# Shaping a minibinder against a Haladaptatus DUF7344 protein

The starting design was a 68-residue helical minibinder that rested its first and third helices against the target, a DUF7344 domain-containing protein from Haladaptatus. All structures and binding effects described here were computed, not measured.

Target sequence: MAQHQRPSLPLSEACQILSSHYRRQLLCYLQTKDADVANLDELVTHIHKKSKRETTPEQVRILLIHTHIPKLADYGVIEFDRRNKDIRYRDGTKLEDFLELLPAHTHST

Starting binder: SIDAFFAEAKKIAEEGIEKLPKKLQRDFKRRLSSIYNKFKRAREKDKKKVLGQLLDLIDEVNEELEKQ

A model of the two together, with the target as the first chain:
Amino acid sequence: MAQHQRPSLPLSEACQILSSHYRRQLLCYLQTKDADVANLDELVTHIHKKSKRETTPEQVRILLIHTHIPKLADYGVIEFDRRNKDIRYRDGTKLEDFLELLPAHTHST
Amino acid sequence: SIDAFFAEAKKIAEEGIEKLPKKLQRDFKRRLSSIYNKFKRAREKDKKKVLGQLLDLIDEVNEELEKQ
């Protein structure tokens, strides 16, 4: 307890990260994985399935690769292994605390 | 706290709406005001749902900004 450090992710950054439906779905999915790691292909499938939008899996992939994954990596929330196409959640950002403030079942309908 | 999260998200929504073309701002401002009123009246157990609605509004604003 005495050595517990608050993550450096300020509230404004958490709000920006969690404002995107795609980013919320990506982060929630990672939390269901045993090692907080997911491959890009499974993320595209999961997010497309959860989306009610008129998007194709290819369009979801483009948005993830070019917008959402880079933004999350820039905030230090995830790491992206481009070689294996694996996305890993970074511990210690306190973002999971903010995710608990959102309904688990209603993000994307 | 959820109240602090909502206040910050509302600020983000306001800033994003102001960047939109004027013809789109009025509808988004009306929707934001409606969400804010729901949050003020919400029971504690319902605040998470209303916060989710605010985040979805921000998502829509950002999508419109990307069309610019």

On binder helix 1, Phe5 sat in a hydrophobic patch formed by the target's Leu11, Cys15, Leu18, Phe98 and Leu101, while Glu8 and Ile12 lay along the target helix carrying Cys15.

On binder helix 3, Lys48 hydrogen-bonded to the backbone of target Glu100 and, with Leu51 and Leu55, leaned on target Leu102. Ile58 touched target Ser19. Three binder acids made salt bridges: Asp56 with target Arg24, and Asp59 and Glu63 with target Arg53.

Each variant placed substitutions in the working design, meaning the best binder up to that point.

## Variant 1

In the Glu8Lys + Lys48Arg + Leu51Phe variant, the binder's predicted hold on the target was much weaker. Arg48 lost the hydrogen bond to target Glu100, Phe51 only grazed target Leu102, and binder Leu55 let go of that leucine. Lys8 kept its neighbors despite the reversed charge. The two larger side chains may have fitted poorly against the target's Leu102 loop.

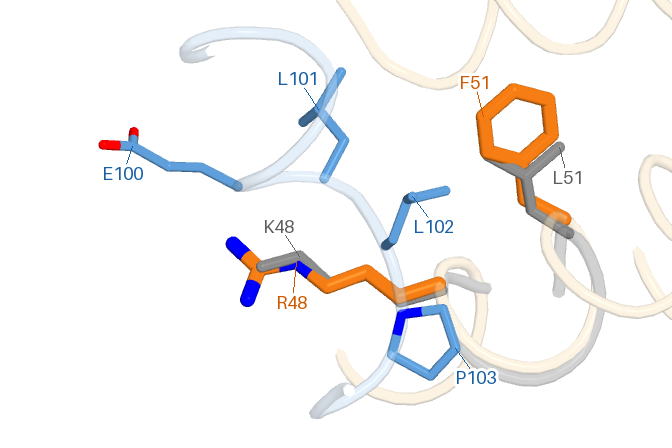
Lys48Arg + Leu51Phe near target Glu100 and Leu102, with old side chains gray, new ones orange and target residues blue. Dashes in these pictures mark polar contacts in a single prediction; the discussion ignores those that don't recur across predictions.

## Variant 2

Ile2Thr + Phe5Asp + Glu63Ile, placed in the working design, shifted predicted binding sharply for the worse, and no reliable bound arrangement emerged. Ile2 had been peripheral, but aspartate at position 5 would bring a charge into the target's hydrophobic patch, and Ile63 could not form a salt bridge with target Arg53.

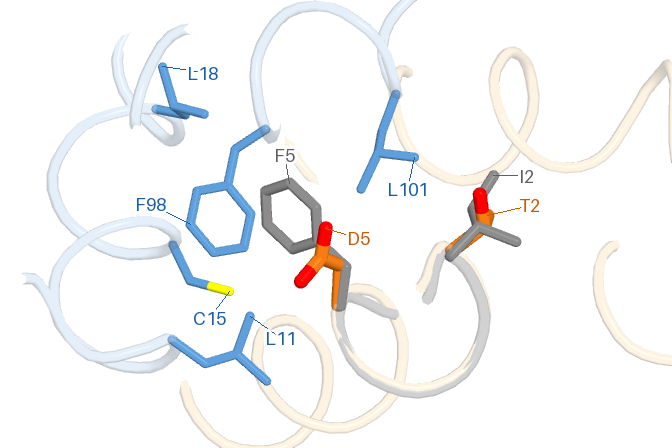
Phe5Asp + Ile2Thr overlaid on the earlier pose, near target Leu11, Phe98 and Leu101.

## Variant 3

Lys48Glu + Asp56Gln + Ile58Leu was predicted to bind more loosely than the working design. Glu48 lacked lysine's hydrogen-bond donor and lost the link to target Glu100, whose negative charge may also have repelled it. Gln56 traded target Arg24 for Thr109, leaving the arginine to binder Asp59. Leu58 stayed on target Ser19.

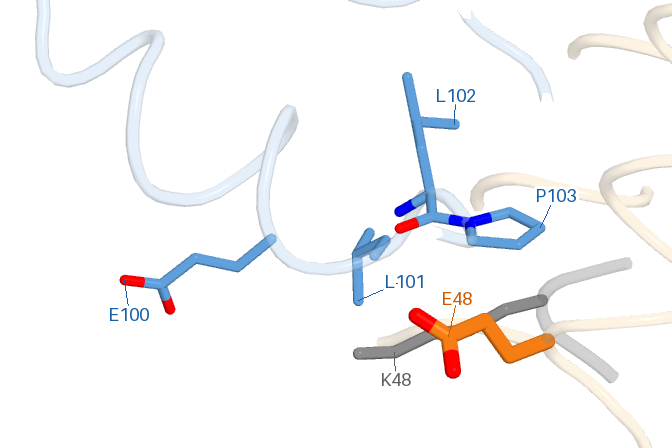
Lys48Glu beside target Glu100, Leu102 and Pro103.

## Variant 4

The Ile12Asn + Lys48Ile + Asp59His variant lost much of its predicted affinity. Its placement was too uncertain to read new contacts. On chemical grounds, Asn12 would offer target Cys15 less hydrophobic surface, Ile48 could not hydrogen-bond to target Glu100, and His59 lacked the negative charge that had paired with target Arg53.

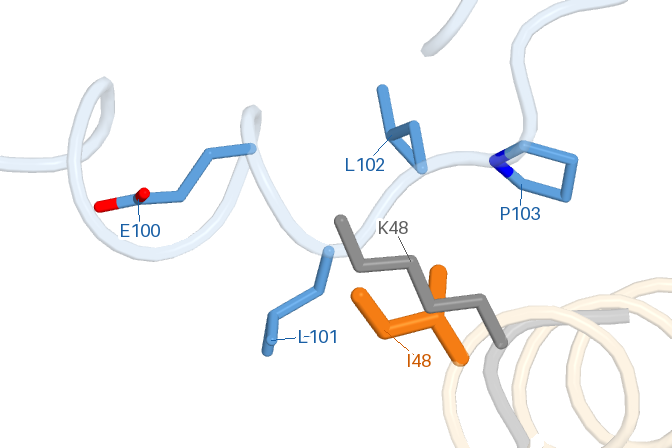
Lys48Ile with target Glu100, Leu101 and Leu102.

## Variant 5

With Ile12Val + Leu55Ile + Glu63Asn, the binder's modelled hold was far weaker. Leu55 had reached target Leu18, Ser19, Arg24 and Leu102, whereas isoleucine, which branches closer to the backbone, kept only Leu102. Val12 lost target Cys15, and Asn63 reduced the salt bridge with target Arg53 to a hydrogen bond. These losses may have added up.

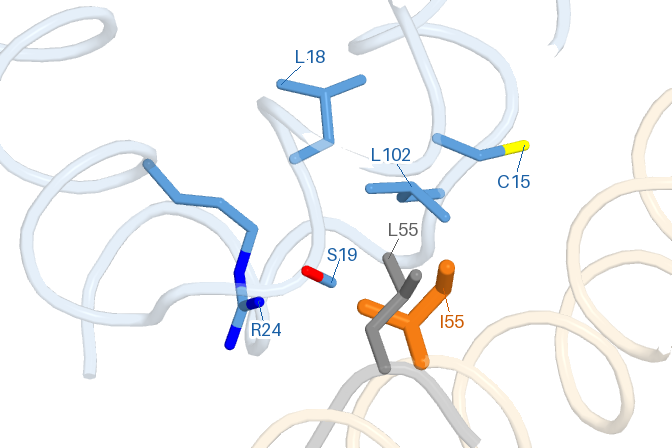
Leu55Ile among target Leu18, Ser19, Arg24 and Leu102.

## Variant 6

Ala9Met + Ile12Val + Lys29Arg shifted predicted binding favorably, and all three substitutions entered the working design. Ala9 had scarcely reached target Cys15, but the long, flexible methionine lay across Cys15, Leu18 and Ser19. Val12 kept target Cys15 while losing Gln16, and position 29 remained off the interface. The added packing is the likeliest explanation, although Met9 was never introduced alone.

Other contacts moved too. Binder Leu55 left target Leu18, Ser19 and Arg24 and picked up Thr106. The binder's Glu15, Asp56 and Asn62 now hydrogen-bonded to the target's Gln16, His105 and Ser19 backbone, respectively, and Asp59 paired with target Arg24.

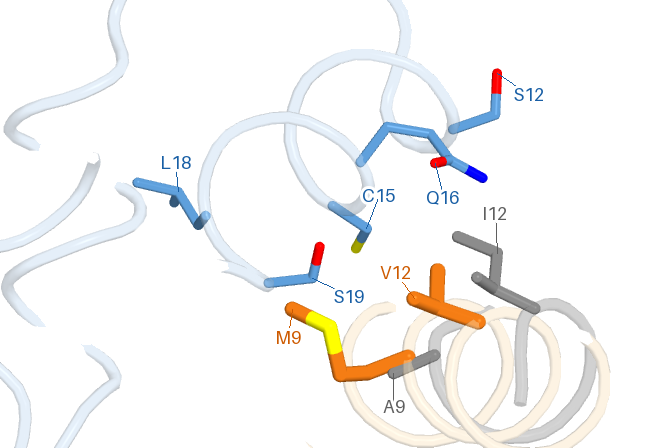
Ile12Val + Ala9Met facing target Cys15, Gln16, Leu18 and Ser19.

## Variant 7

Glu8Arg + Asp56Val + Asn62Leu was predicted to be much looser than the new working design. Arg8 touched the same residues as the glutamate had, but the nonpolar Val56 and Leu62 gave up the hydrogen bonds to target His105 and Ser19. Binder Val12 and Glu15 also lost their partners, suggesting a poorer fit along both helices.

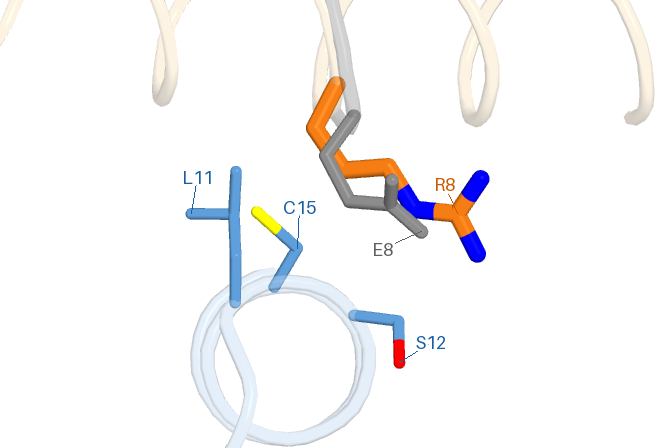
Glu8Arg beside target Leu11, Ser12 and Cys15.

## Variant 8

The Phe5Tyr + Lys49Tyr + Asp59Trp variant lost a great deal of computed affinity. Tyr5 no longer contacted target Cys15, Leu18 or Leu102, perhaps because its hydroxyl was unwelcome in that patch. Trp59 rested against target His21 and Arg53 but gave up the salt bridge to Arg24. Closer contact between Tyr49 and target Pro103 did not make up the difference.

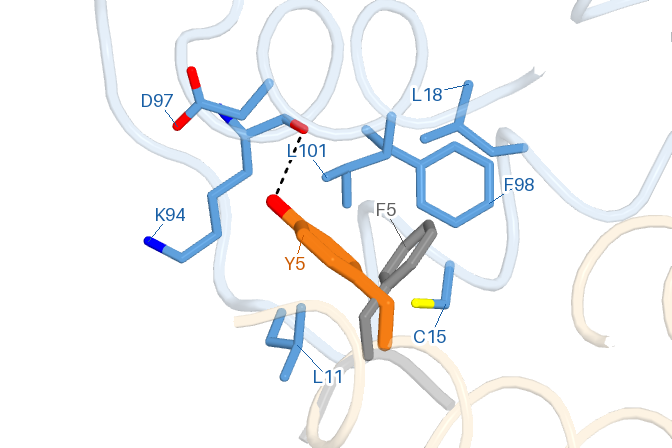
Phe5Tyr among target Leu11, Cys15, Leu18, Phe98 and Leu101.

## Variant 9

In the Lys48Tyr + Asp56Tyr + Ile58Thr variant, the expected hold was weaker. Tyr48 lost the bond to target Glu100 and only brushed Leu101 and Pro103, while Tyr56 left target His105 and found no lasting partner. Thr58 still touched target Ser19. Neither ring appeared to replace the polar interaction it displaced.

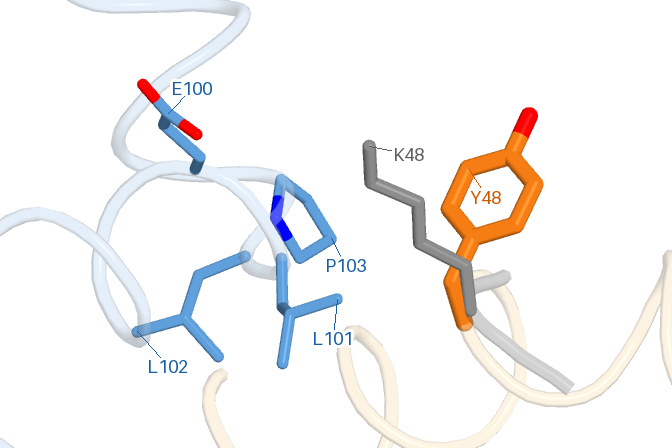
Lys48Tyr near target Glu100, Leu101 and Pro103.

## Variant 10

Ala4Ile + Glu8Leu + Ile58His shifted predicted binding very unfavorably, with no dependable placement on the target. Ala4 and Glu8 had sat near target Leu11, and Ile58 against target Ser19. Extra bulk or altered polarity may have disturbed those sites, but there were no trustworthy new contacts to explain the result.

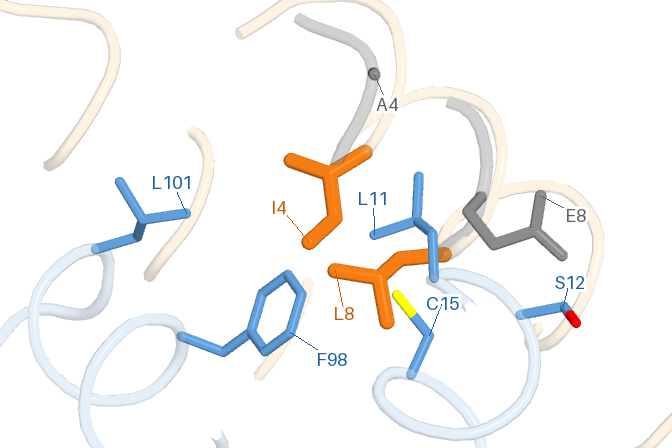
Ala4Ile + Glu8Leu overlaid on the earlier pose, near target Leu11, Ser12 and Cys15.

## Variant 11

Phe5Met + Lys10Leu + Ile58Phe was modelled as looser than the working design. Met5 retained most of phenylalanine's neighbors but missed target Leu18, so a flexible chain may fill the patch less well than a ring. Phe58 remained on target Ser19, though its bulk could also have mattered. Position 10 stayed clear of the target.

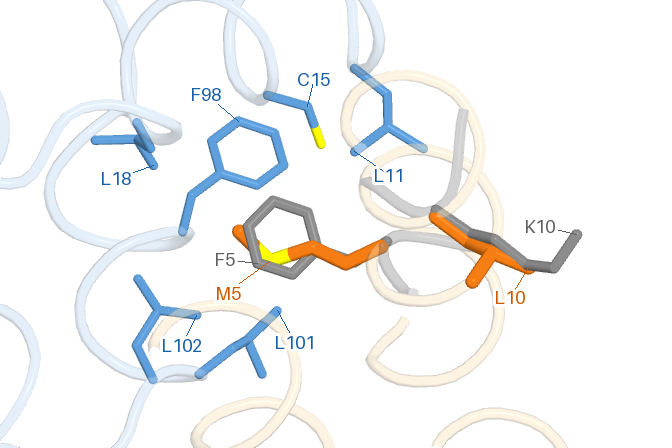
Phe5Met + Lys10Leu with target Leu11, Leu18, Phe98 and Leu102.

## Variant 12

The Leu55Ile + Asp56Thr + Glu66Asp variant roughly kept its predicted affinity and was not carried forward. Ile55 preserved contact with target Leu102 and Thr106, Thr56 lost the hydrogen bond to target His105, and Asp66 just reached target Arg53. Isoleucine may have been easier to accept than in variant 5 because binder Met9 now covered target Leu18 and Ser19.

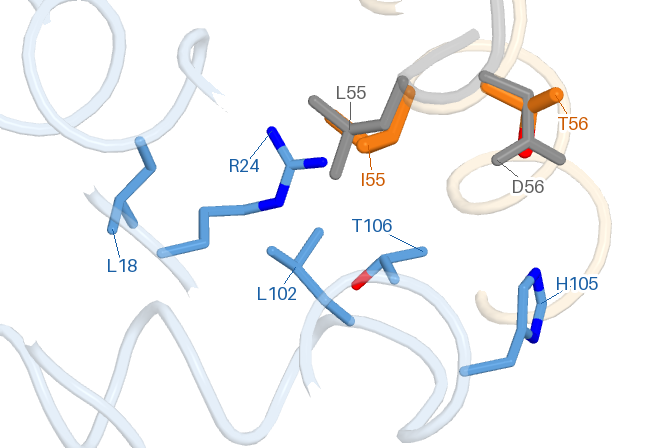
Leu55Ile + Asp56Thr near target Leu102, His105 and Thr106.

## Variant 13

In the Ala4Pro + Gly16Lys + Tyr36His variant, the predicted hold was stronger, making this the working design. Pro4 skimmed target Leu11 as alanine had, Lys16 gained only a glancing contact with target Ser19, and position 36 remained off the interface.

Those contacts do not explain the gain. Elsewhere, binder Leu55 regained target Arg24 and binder Glu66 formed a salt bridge with target Arg53, so the substitutions may together have adjusted how the helices sat.

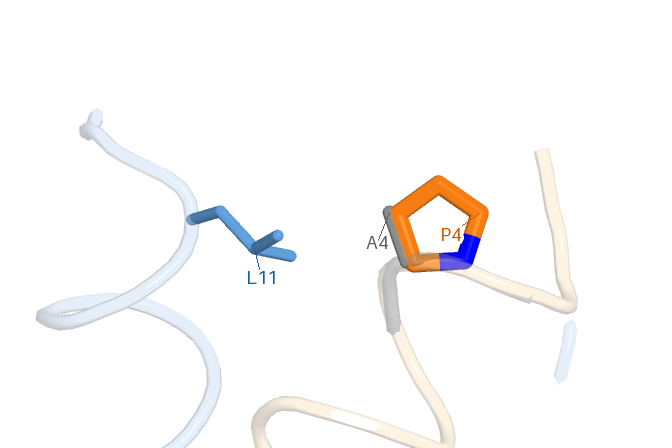
Ala4Pro beside target Leu11.

## Variant 14

Lys49Ala + Asp56Ser + Glu66Arg left predicted binding about where it was, and the working design stood. Ala49 gave up a faint contact with target Pro103, Ser56 lost the bond to target His105, and Arg66 broke the salt bridge with target Arg53. These interactions seemed dispensable, as can happen where water competes for polar groups.

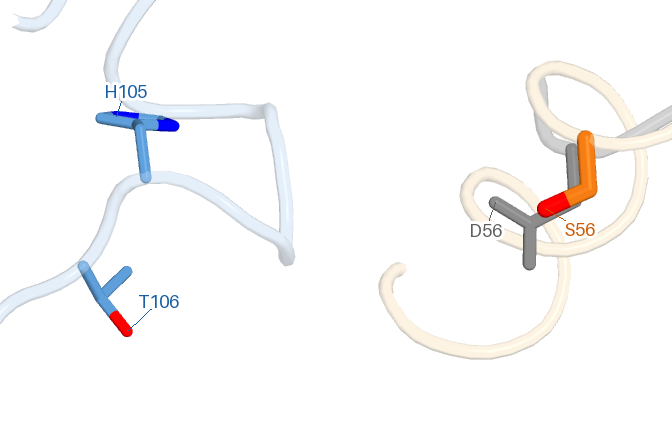
Asp56Ser near target His105 and Thr106.

## Variant 15

Phe5Val + Lys48Ile + Asn62Gln was predicted to be looser than the working design. Valine, apparently too short for the hydrophobic patch, only grazed target Leu11 and Cys15. Ile48 kept target Pro103 alone, and Gln62 did not reproduce asparagine's bond to the target's Ser19 backbone. Any of the three could have contributed.

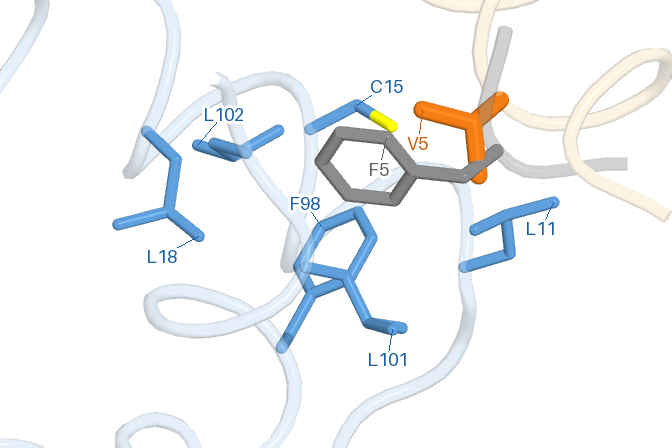
Phe5Val among target Leu11, Cys15, Leu18 and Phe98.

## Variant 16

The Glu18Ala + Ser34Lys + Asp56Ser variant kept about the same computed affinity and was not adopted. Binder positions 18 and 34 had no lasting target contact before or after. Ser56 again dropped the hydrogen bond to target His105, further evidence that this bond contributed little.

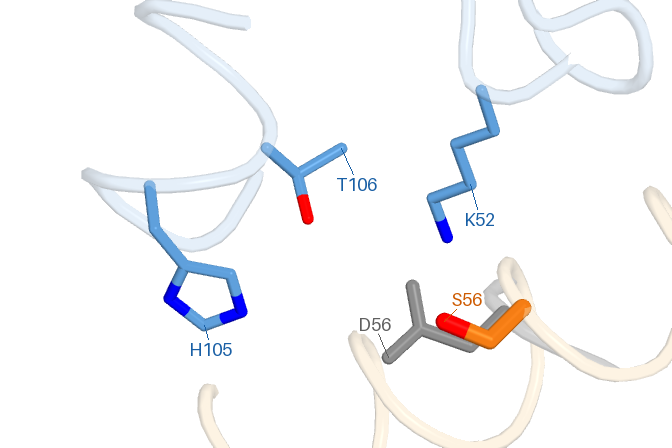
Asp56Ser with target Lys52, His105 and Thr106.

## Variant 17

With Leu55Phe + Asp56Leu + Asp59Tyr, the predicted hold was far weaker, and no convincing complex emerged. Leu55 and Asp59 had both engaged target Arg24, while Asp56 had bonded to target His105. Two aromatic rings could have crowded this face of helix 3, and removing both acids left the arginine without its likely charged partners.

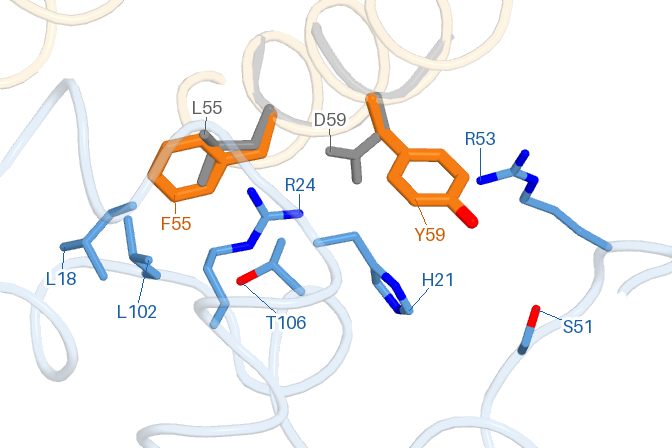
Leu55Phe + Asp59Tyr overlaid on the earlier pose, near target His21, Arg24, Arg53 and Leu102.

## Variant 18

Glu8Tyr + Val12Ala + Asp59Ser moved modelled binding strongly for the worse. Tyr8 kept glutamate's neighbors, but the smaller Ala12 fell short of target Cys15. Ser59 exchanged the salt bridge with target Arg24 for a hydrogen bond to the Ser19 backbone, and binder Met9 lost target Leu18. Thinner packing and the missing charge were both plausible causes.

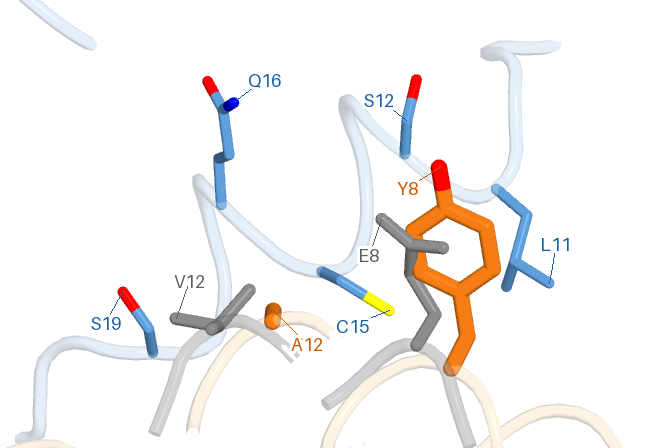
Glu8Tyr + Val12Ala along target Leu11, Ser12, Cys15 and Gln16.

## Variant 19

Met9Glu + Lys48Tyr + Leu55Lys was predicted to be much looser than the working design and could not be placed reliably. Charges replaced hydrophobic side chains that had covered target Leu18 and Leu102, and burying them would probably be costly. The lysine that had bonded to target Glu100 was gone as well.

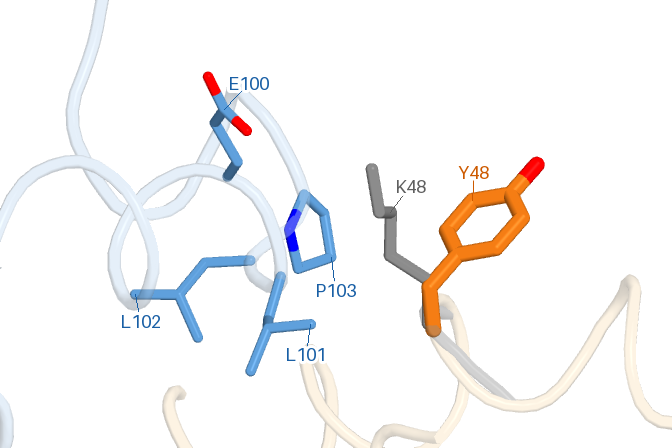
Lys48Tyr overlaid on the earlier pose, near target Glu100, Leu101 and Leu102.

## What the target asks of a binder

The best design overall was variant 13, which carried Ala9Met + Ile12Val + Lys29Arg together with Ala4Pro + Gly16Lys + Tyr36His. Its predicted binding was far better than that of the starting design.

Final binder: SIDPFFAEMKKVAEEKIEKLPKKLQRDFRRRLSSIHNKFKRAREKDKKKVLGQLLDLIDEVNEELEKQ

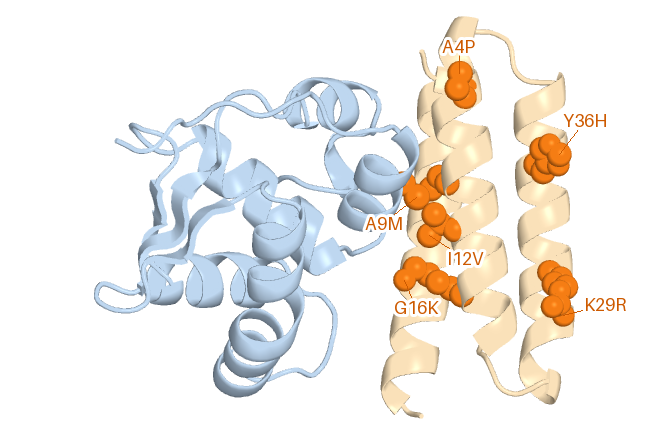
The whole final complex, with the target pale blue, the binder pale orange and side chains that differ from the start as orange spheres.

The predictions favor a hydrophobic center on the binder: phenylalanine at position 5 for the patch around target Phe98, methionine at 9 across target Cys15 and Leu18, and leucines at 51 and 55 against target Leu102. Isoleucine at 55 was tolerated in a design containing Met9. Val12 and Ile58 extended the packing to target Cys15 and Ser19.

Around that center, they favor Lys48 for the target's Glu100 backbone, Asp59 for target Arg24, Asn62 for the target's Ser19 backbone, and Glu8 beside target Leu11. Every variant that replaced one of these fared worse, though always with other substitutions present, and the contacts did not explain the preference at position 8. There was more freedom at binder position 56, which accepted serine or threonine, and at 66, which accepted either charge.

The predictions argue against putting charges at binder positions 5, 9 or 55, shrinking Phe5 or giving it a hydroxyl, and adding aromatic bulk along the contact face of helix 3.